# Shaping a nanobody against a terminase small subunit

The target is the terminase small subunit from an Alphaproteobacteria bacterium: MTDAAKNNQEIDQELDALATIIKRAERDLADDKMLTIGGLPERTQAVCAKVAEMPVEDGRQYTARLNALISELDTLGKNIASQQQDLLERLTKMDDENPAQNEPEQNGPGQT

The starting binder is a nanobody: QVQLVESGGGLVQPGRSLRLSCAASGYATKFLLMAWYRQAPGKQRELVASIDMFGETDYADSVKGRFTISRDNGKNTVYLQMNSLKPEDTAVYYCNVANLSYWGQGTQVTVSS

The site is mostly helical, running from target Pro41 to Lys78. At the outset, the binder's CDR1 loop lies against target Pro41, Cys48, Ala49, Asn67 and Ile70, CDR2 covers the region from target Val51 to Leu66, and CDR3 touches target Ser71. Numbering is sequential along each chain, with no antibody scheme applied.

All structures and binding effects here are predictions, and none comes from measurement. Each mutant is compared with the parent sequence, meaning the best design up to that point.

1. Do A28F, L33D and M53L damage binding? Prediction: they don't; binding improves. Binder Ala28 touches only target Ile70, while the larger Phe28 also reaches Pro41, Thr44, Gln45 and Leu73. Binder Asp33 keeps the backbone hydrogen bond to target Asn67 and adds another bond to it. Binder Leu53 holds less of the target than methionine does, keeping only Ala52. The CDR1 gains plausibly outweigh that loss, and this mutant becomes the parent sequence.

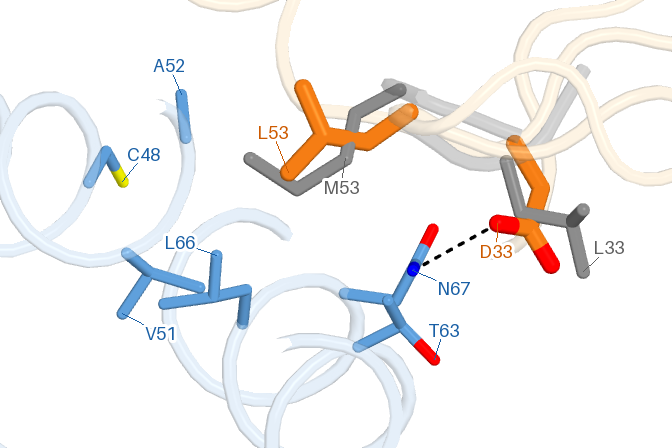
M53L and L33D near target Ala52, Thr63 and Asn67, with old side chains gray, new ones orange and target residues blue. Each close-up shows one of several predicted models, with close polar atoms joined by dashes; the text counts only contacts that most of the models share.

2. Is binding tighter, looser or the same with F54N and S101G? Prediction: much looser. In CDR2, Phe54 rests on target Val51, Ala52, Val56, Gly59, Arg60 and Thr63. Asparagine trades that broad packing for a hydrogen bond to Thr63, probably a poor exchange on a largely nonpolar patch. Binder Gly101 also gives up serine's bond to target Lys78.

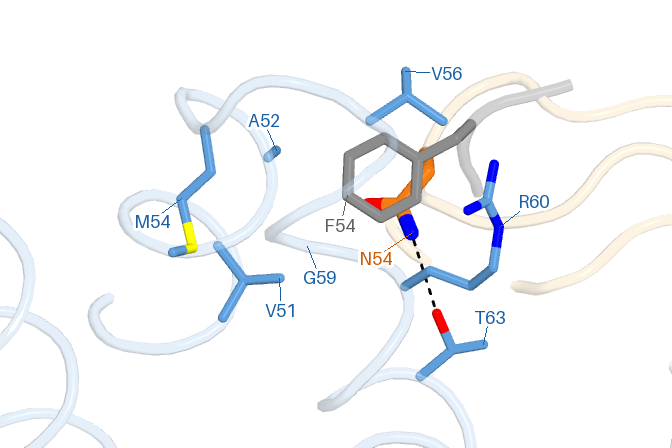
F54N beside target Val51, Val56 and Thr63.

3. How does a mutant with F31Y, F54N and L100E rank against the parent sequence? Prediction: far below it. Binder Tyr31 keeps phenylalanine's contacts with target Cys48, Ala49 and Ala52. The likelier trouble lies in the other loops, where Asn54 touches only target Val56 and Glu100 loses leucine's contact with target Ser71.

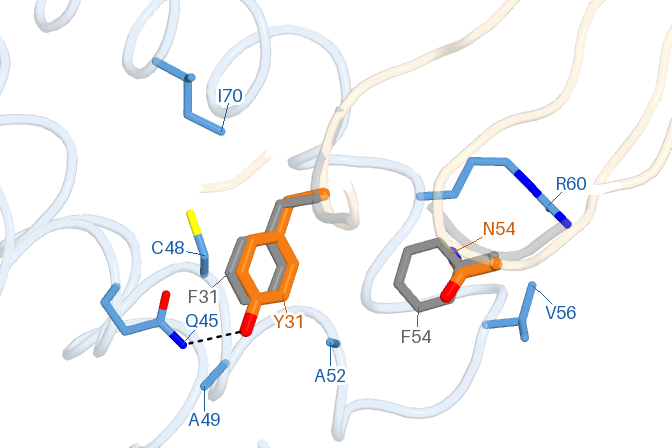
F31Y and F54N with target Cys48, Ala49, Ala52 and Val56.

4. What are T57A and N99A likely to do to binding? Prediction: enhance it. In CDR3, Asn99 only grazes target Asn67 and Ser71, whereas Ala99 sits against Asn67 and makes a backbone hydrogen bond to Ser71. Its neighbor Leu100 now reaches target Ile70, so a smaller side chain may let the loop settle closer. Binder position 57 has no lasting contact either way. Both mutations join the parent sequence.

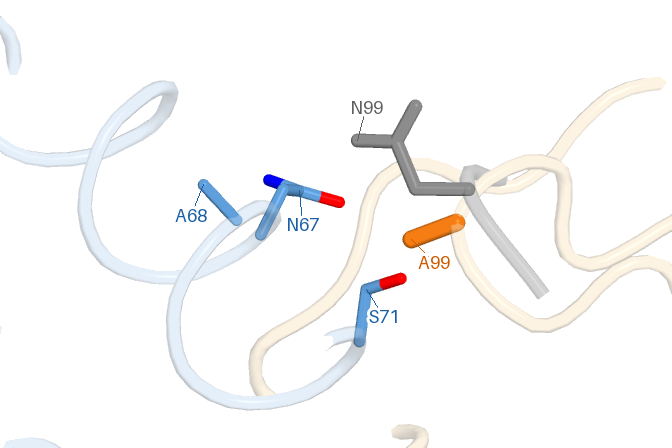
N99A next to target Asn67 and Ser71.

5. Do F28R, F31Y and L100D improve the fit to the target? Prediction: no, binding worsens. Binder Tyr31 gains a hydrogen bond to target Gln45, but Arg28 keeps none of phenylalanine's packing. Binder Asp100 leaves target Ile70 and Asp74, perhaps because a short, acidic side chain suits neither a greasy neighbor nor a like charge.

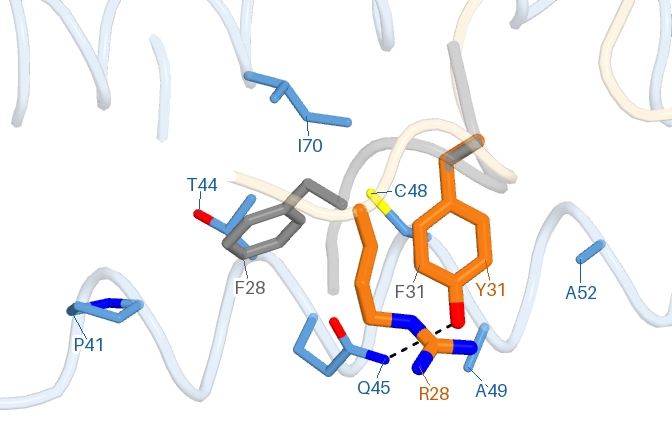
F31Y and F28R among target Pro41, Gln45, Cys48 and Ile70.

6. Should T29V, K30R and S101G be avoided? Prediction: no, they boost binding. Binder positions 29 and 101 have no stable contact before or after, and Arg30 just brushes target Gln45 and Ala49, so direct contacts explain little. The effect may be indirect, since binder Tyr27, Phe31 and Leu53 pick up target Pro41, Gln45 and Thr63, respectively. All three mutations are carried forward.

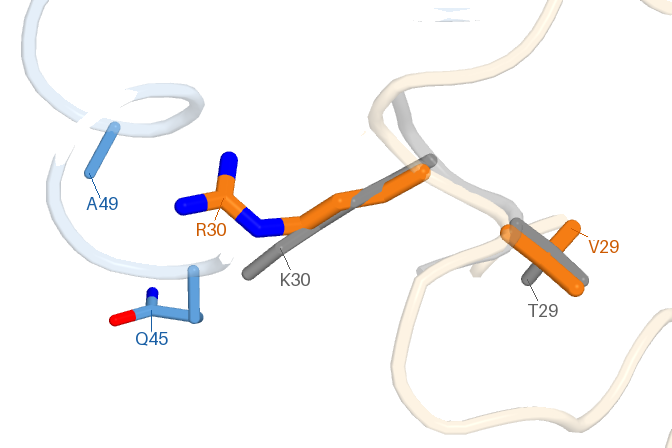
K30R and T29V near target Gln45 and Ala49.

7. Do Y27D, L53R and L100F harm binding? Prediction: they do, severely. The mutant has no reliable modelled placement, so its contacts are unknown. In the parent sequence, Tyr27 lies on target Pro41 and Gln45, Leu53 on target Ala52 and Thr63, and Leu100 on target Ile70 and Asp74. Putting charges into the first two spots may be costly.

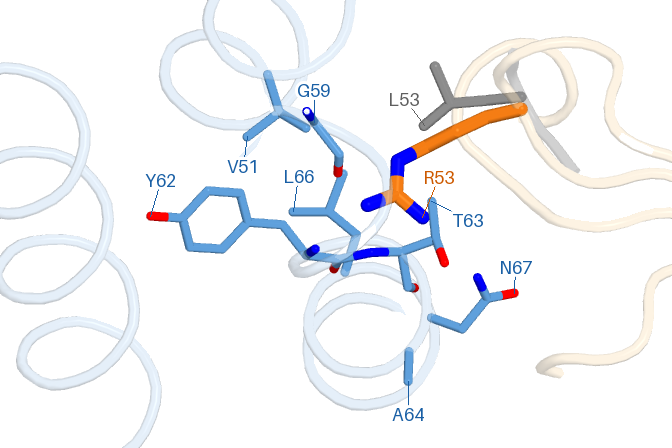
L53R overlaid on the parent's pose, near target Val51, Thr63 and Leu66.

8. What is the verdict on Y27F, F31T and F54M: tighter, looser or the same? Prediction: far looser. Binder Phe27 keeps target Pro41 but not Gln45. Binder Thr31 loses all the ring's contacts along target Gln45, Cys48, Ala49 and Ala52, and Met54 lets go of target Arg60 and Thr63. Smaller or more flexible side chains seem to cover these surfaces less well.

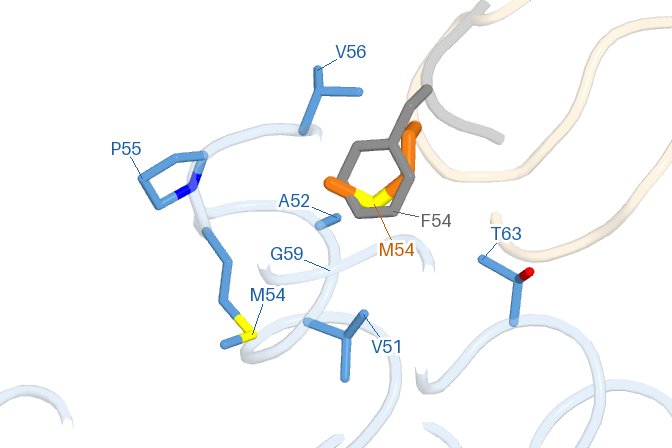
F54M against target Val51, Ala52, Val56 and Gly59.

9. Where do F28I and R30K place the design relative to the parent sequence? Prediction: below it. Binder Ile28 retains only target Ile70 from the patch that phenylalanine spans, suggesting that hydrophobicity without reach is not enough. Binder Lys30 loses arginine's light touch, and the contacts gained by binder Tyr27, Phe31 and Leu53 in mutant 6 disappear.

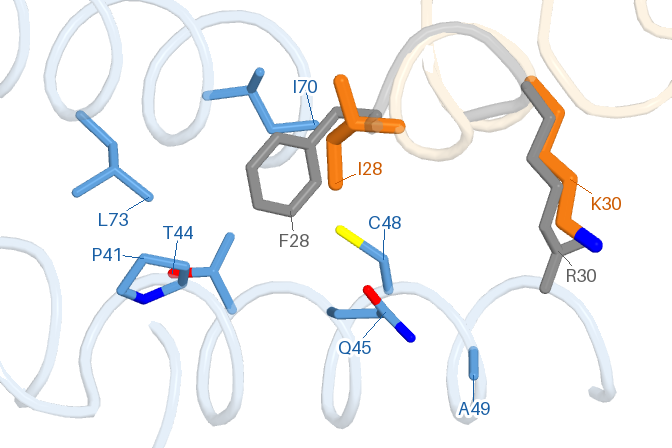
F28I and R30K with target Pro41, Gln45, Ala49 and Ile70.

10. What effect are L32W and F54Y likely to have? Prediction: a large drop in binding. No convincing bound arrangement emerges, leaving the cause uncertain. Tryptophan may be too bulky where binder Leu32 meets target Asn67 and Ile70, and tyrosine's hydroxyl may not fit where binder Phe54 sits.

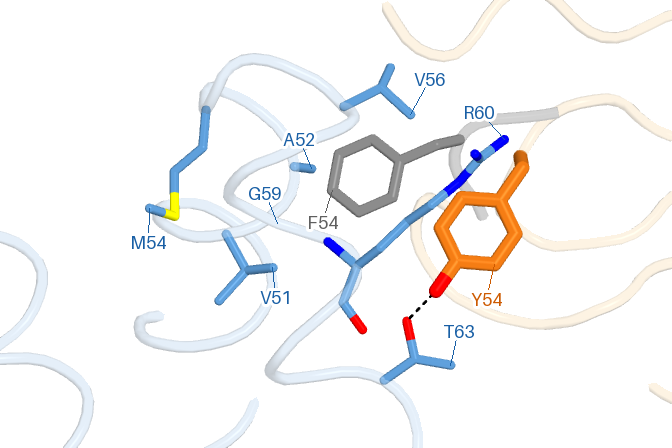
F54Y beside target Val51, Val56, Gly59 and Arg60.

11. Do Y27A, L32K and F54G make the surfaces more complementary? Prediction: no, binding is much worse. The model cannot place this binder with confidence. The mutations strip away two contacting rings and put a charge where binder Leu32 meets target Ile70, and any of these could contribute.

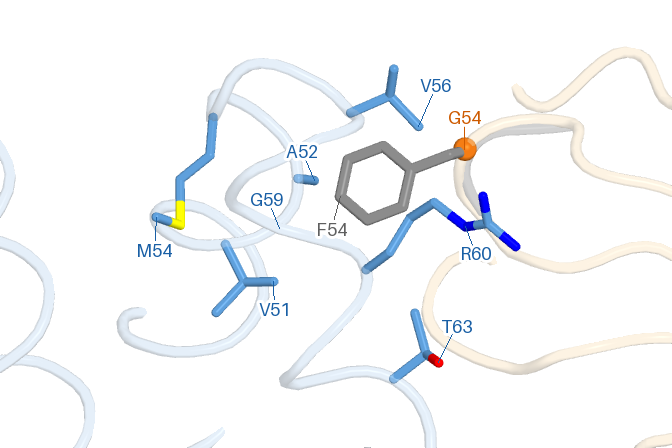
F54G superimposed on the parent's pose, with target Val51, Val56 and Thr63.

12. Are L53V and F54L best avoided? Prediction: yes, binding falls sharply. Binder Val53 keeps target Ala52 but loses Thr63, while Leu54 keeps most of phenylalanine's partners, missing only target Val51. These changes look modest beside the outcome. Perhaps the aliphatic pair fills the space less snugly while touching much the same residues.

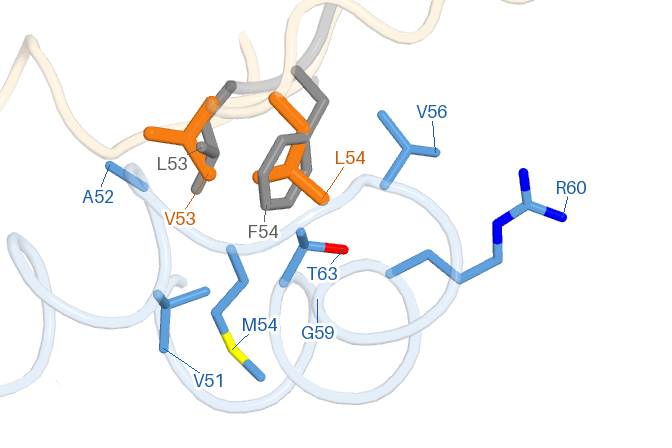
F54L and L53V near target Val51, Ala52 and Thr63.

13. Do D33P and F54Y weaken binding? Prediction: they do, greatly. With no trustworthy pose, the explanation is tentative. Proline has neither a backbone NH nor a polar side chain, so it is unlikely to reproduce binder Asp33's bonds to target Asn67. Binder Tyr54 is also suspect, as in mutant 10.

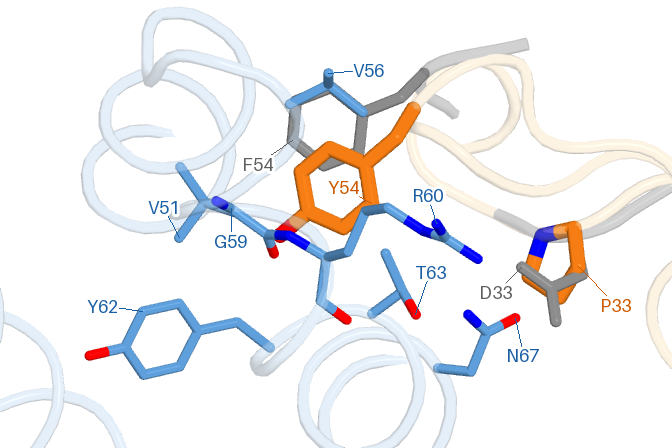
F54Y and D33P laid over the parent's pose, near target Val56, Arg60 and Asn67.

14. Tighter, looser or unchanged with F54Q, L100T and Y102V? Prediction: much looser. The binder's position is again unresolved. Polar side chains replace hydrophobic ones in both CDR2 and CDR3, and valine cannot form the side-chain hydrogen bond that tyrosine offers where binder Tyr102 meets target Lys78.

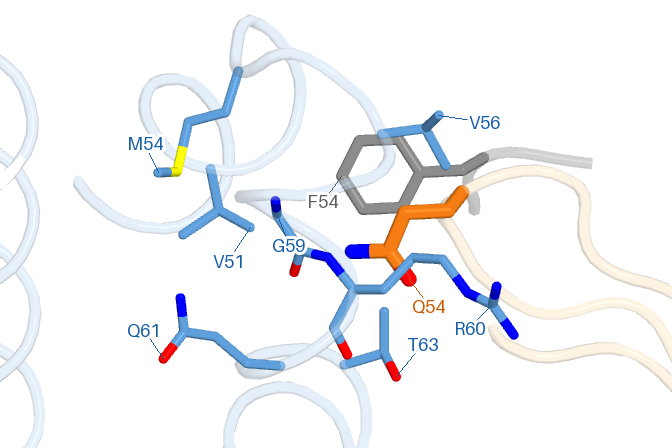
F54Q overlaid on the parent's pose, among target Val51, Val56, Arg60 and Thr63.

15. How does the Y27V, F31Y and D52Y mutant compare with the parent sequence? Prediction: it ranks far lower. No dependable complex is modelled. Binder Tyr31 keeps its packing in mutants 3 and 5, so suspicion falls more on the lost ring at position 27 and on the added bulk where binder Asp52 skims target Arg60 and Thr63.

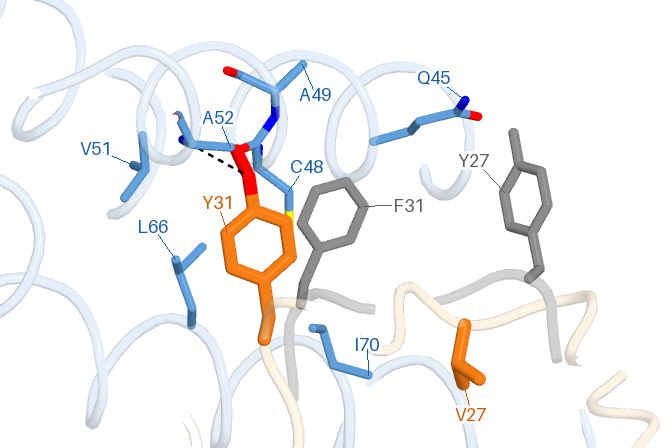
F31Y and Y27V with target Gln45, Cys48, Ala49 and Ile70.

16. What are D52Y and L100K likely to do? Prediction: diminish binding greatly. Binder Lys100 could in principle pair with target Asp74, but there is no credible pose to support that. Losing leucine beside target Ile70, or replacing an acid with a large ring near target Arg60, might account for the drop.

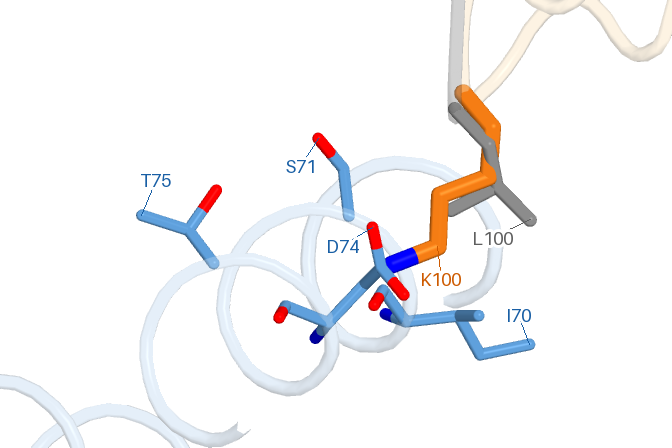
L100K placed on the parent's pose, beside target Ile70, Ser71 and Asp74.

17. Do F28V, R30Q and D33G improve the interface? Prediction: no, binding worsens greatly. Binder Val28 reaches only target Gln45, Gln30 hardly touches that residue, and Gly33 loses its hold on target Asn67 altogether. Binder Tyr102 gains contacts with target Asp74 and Lys78, apparently too little to offset the CDR1 losses.

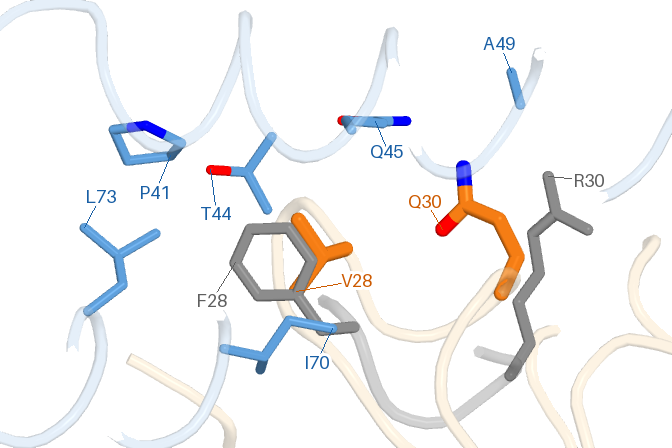
F28V and R30Q near target Pro41, Gln45 and Ile70.

18. Should L53Q and L100F be avoided? Prediction: as a pair, yes; binding drops steeply. Binder Phe100 keeps target Ile70 and Asp74 and adds Ser71, and binder Asp52 gains a salt bridge to target Arg60. Binder Gln53, however, only skims target Val51, Ala52 and Leu66. A polar group at this nonpolar spot is the likelier cause, though neither mutation is tested alone.

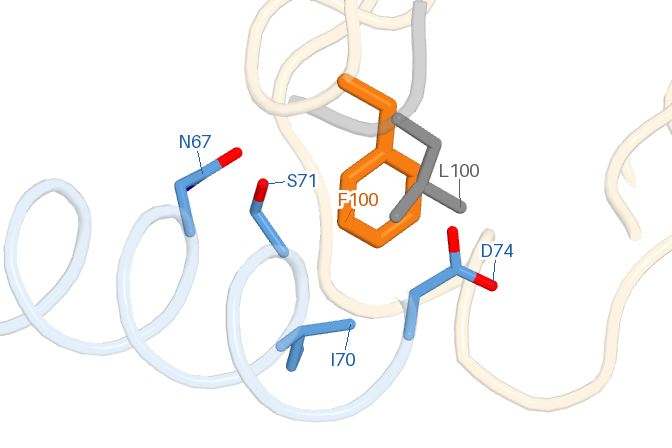
L100F against target Ile70, Ser71 and Asp74.

The best design overall is mutant 6, which carries A28F, T29V, K30R, L33D, M53L, T57A, N99A and S101G. It has a confidently modelled interface and is predicted to bind far better than the starting nanobody.

Its sequence is: QVQLVESGGGLVQPGRSLRLSCAASGYFVRFLDMAWYRQAPGKQRELVASIDLFGEADYADSVKGRFTISRDNGKNTVYLQMNSLKPEDTAVYYCNVAALGYWGQGTQVTVSS

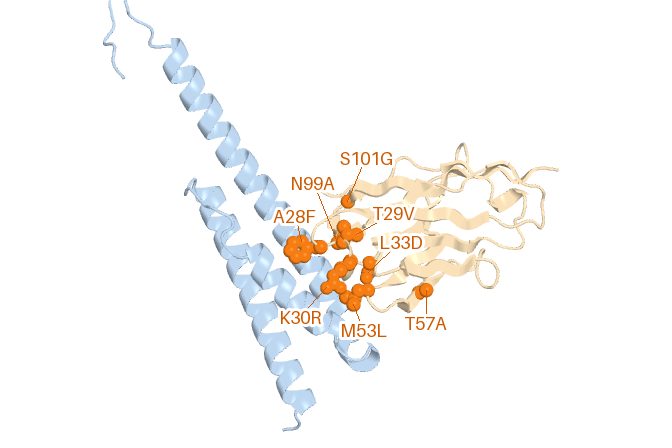
The final complex, with the target pale blue, the binder pale orange and side chains that differ from the start as orange spheres.

So what does this target want? Because mutations always come in groups, the lessons for single positions are inferences. The predictions favor phenylalanine at binder position 28, spanning target Pro41 to Leu73, at 31, over target Cys48 and Ala49, and at 54, on the patch around target Val56. They favor Tyr27 beside target Pro41, and leucines at binder positions 32, 53 and 100, against target Ile70, Ala52 and Ile70, respectively.

Polar contacts complete the modelled interface: binder Asp33 bonds to target Asn67, the backbone bond at small Ala99 engages target Ser71, binder Glu56 pairs with target Arg60, and binder Tyr102 bonds to target Lys78.

The predictions argue against shrinking the rings, putting polar or charged groups in place of those leucines, adding bulk at binder position 52 and giving up the bonds to target Asn67. The most consistent warning concerns binder Phe54: every mutant that replaces it, even with tyrosine, leucine or methionine, is predicted to bind far worse.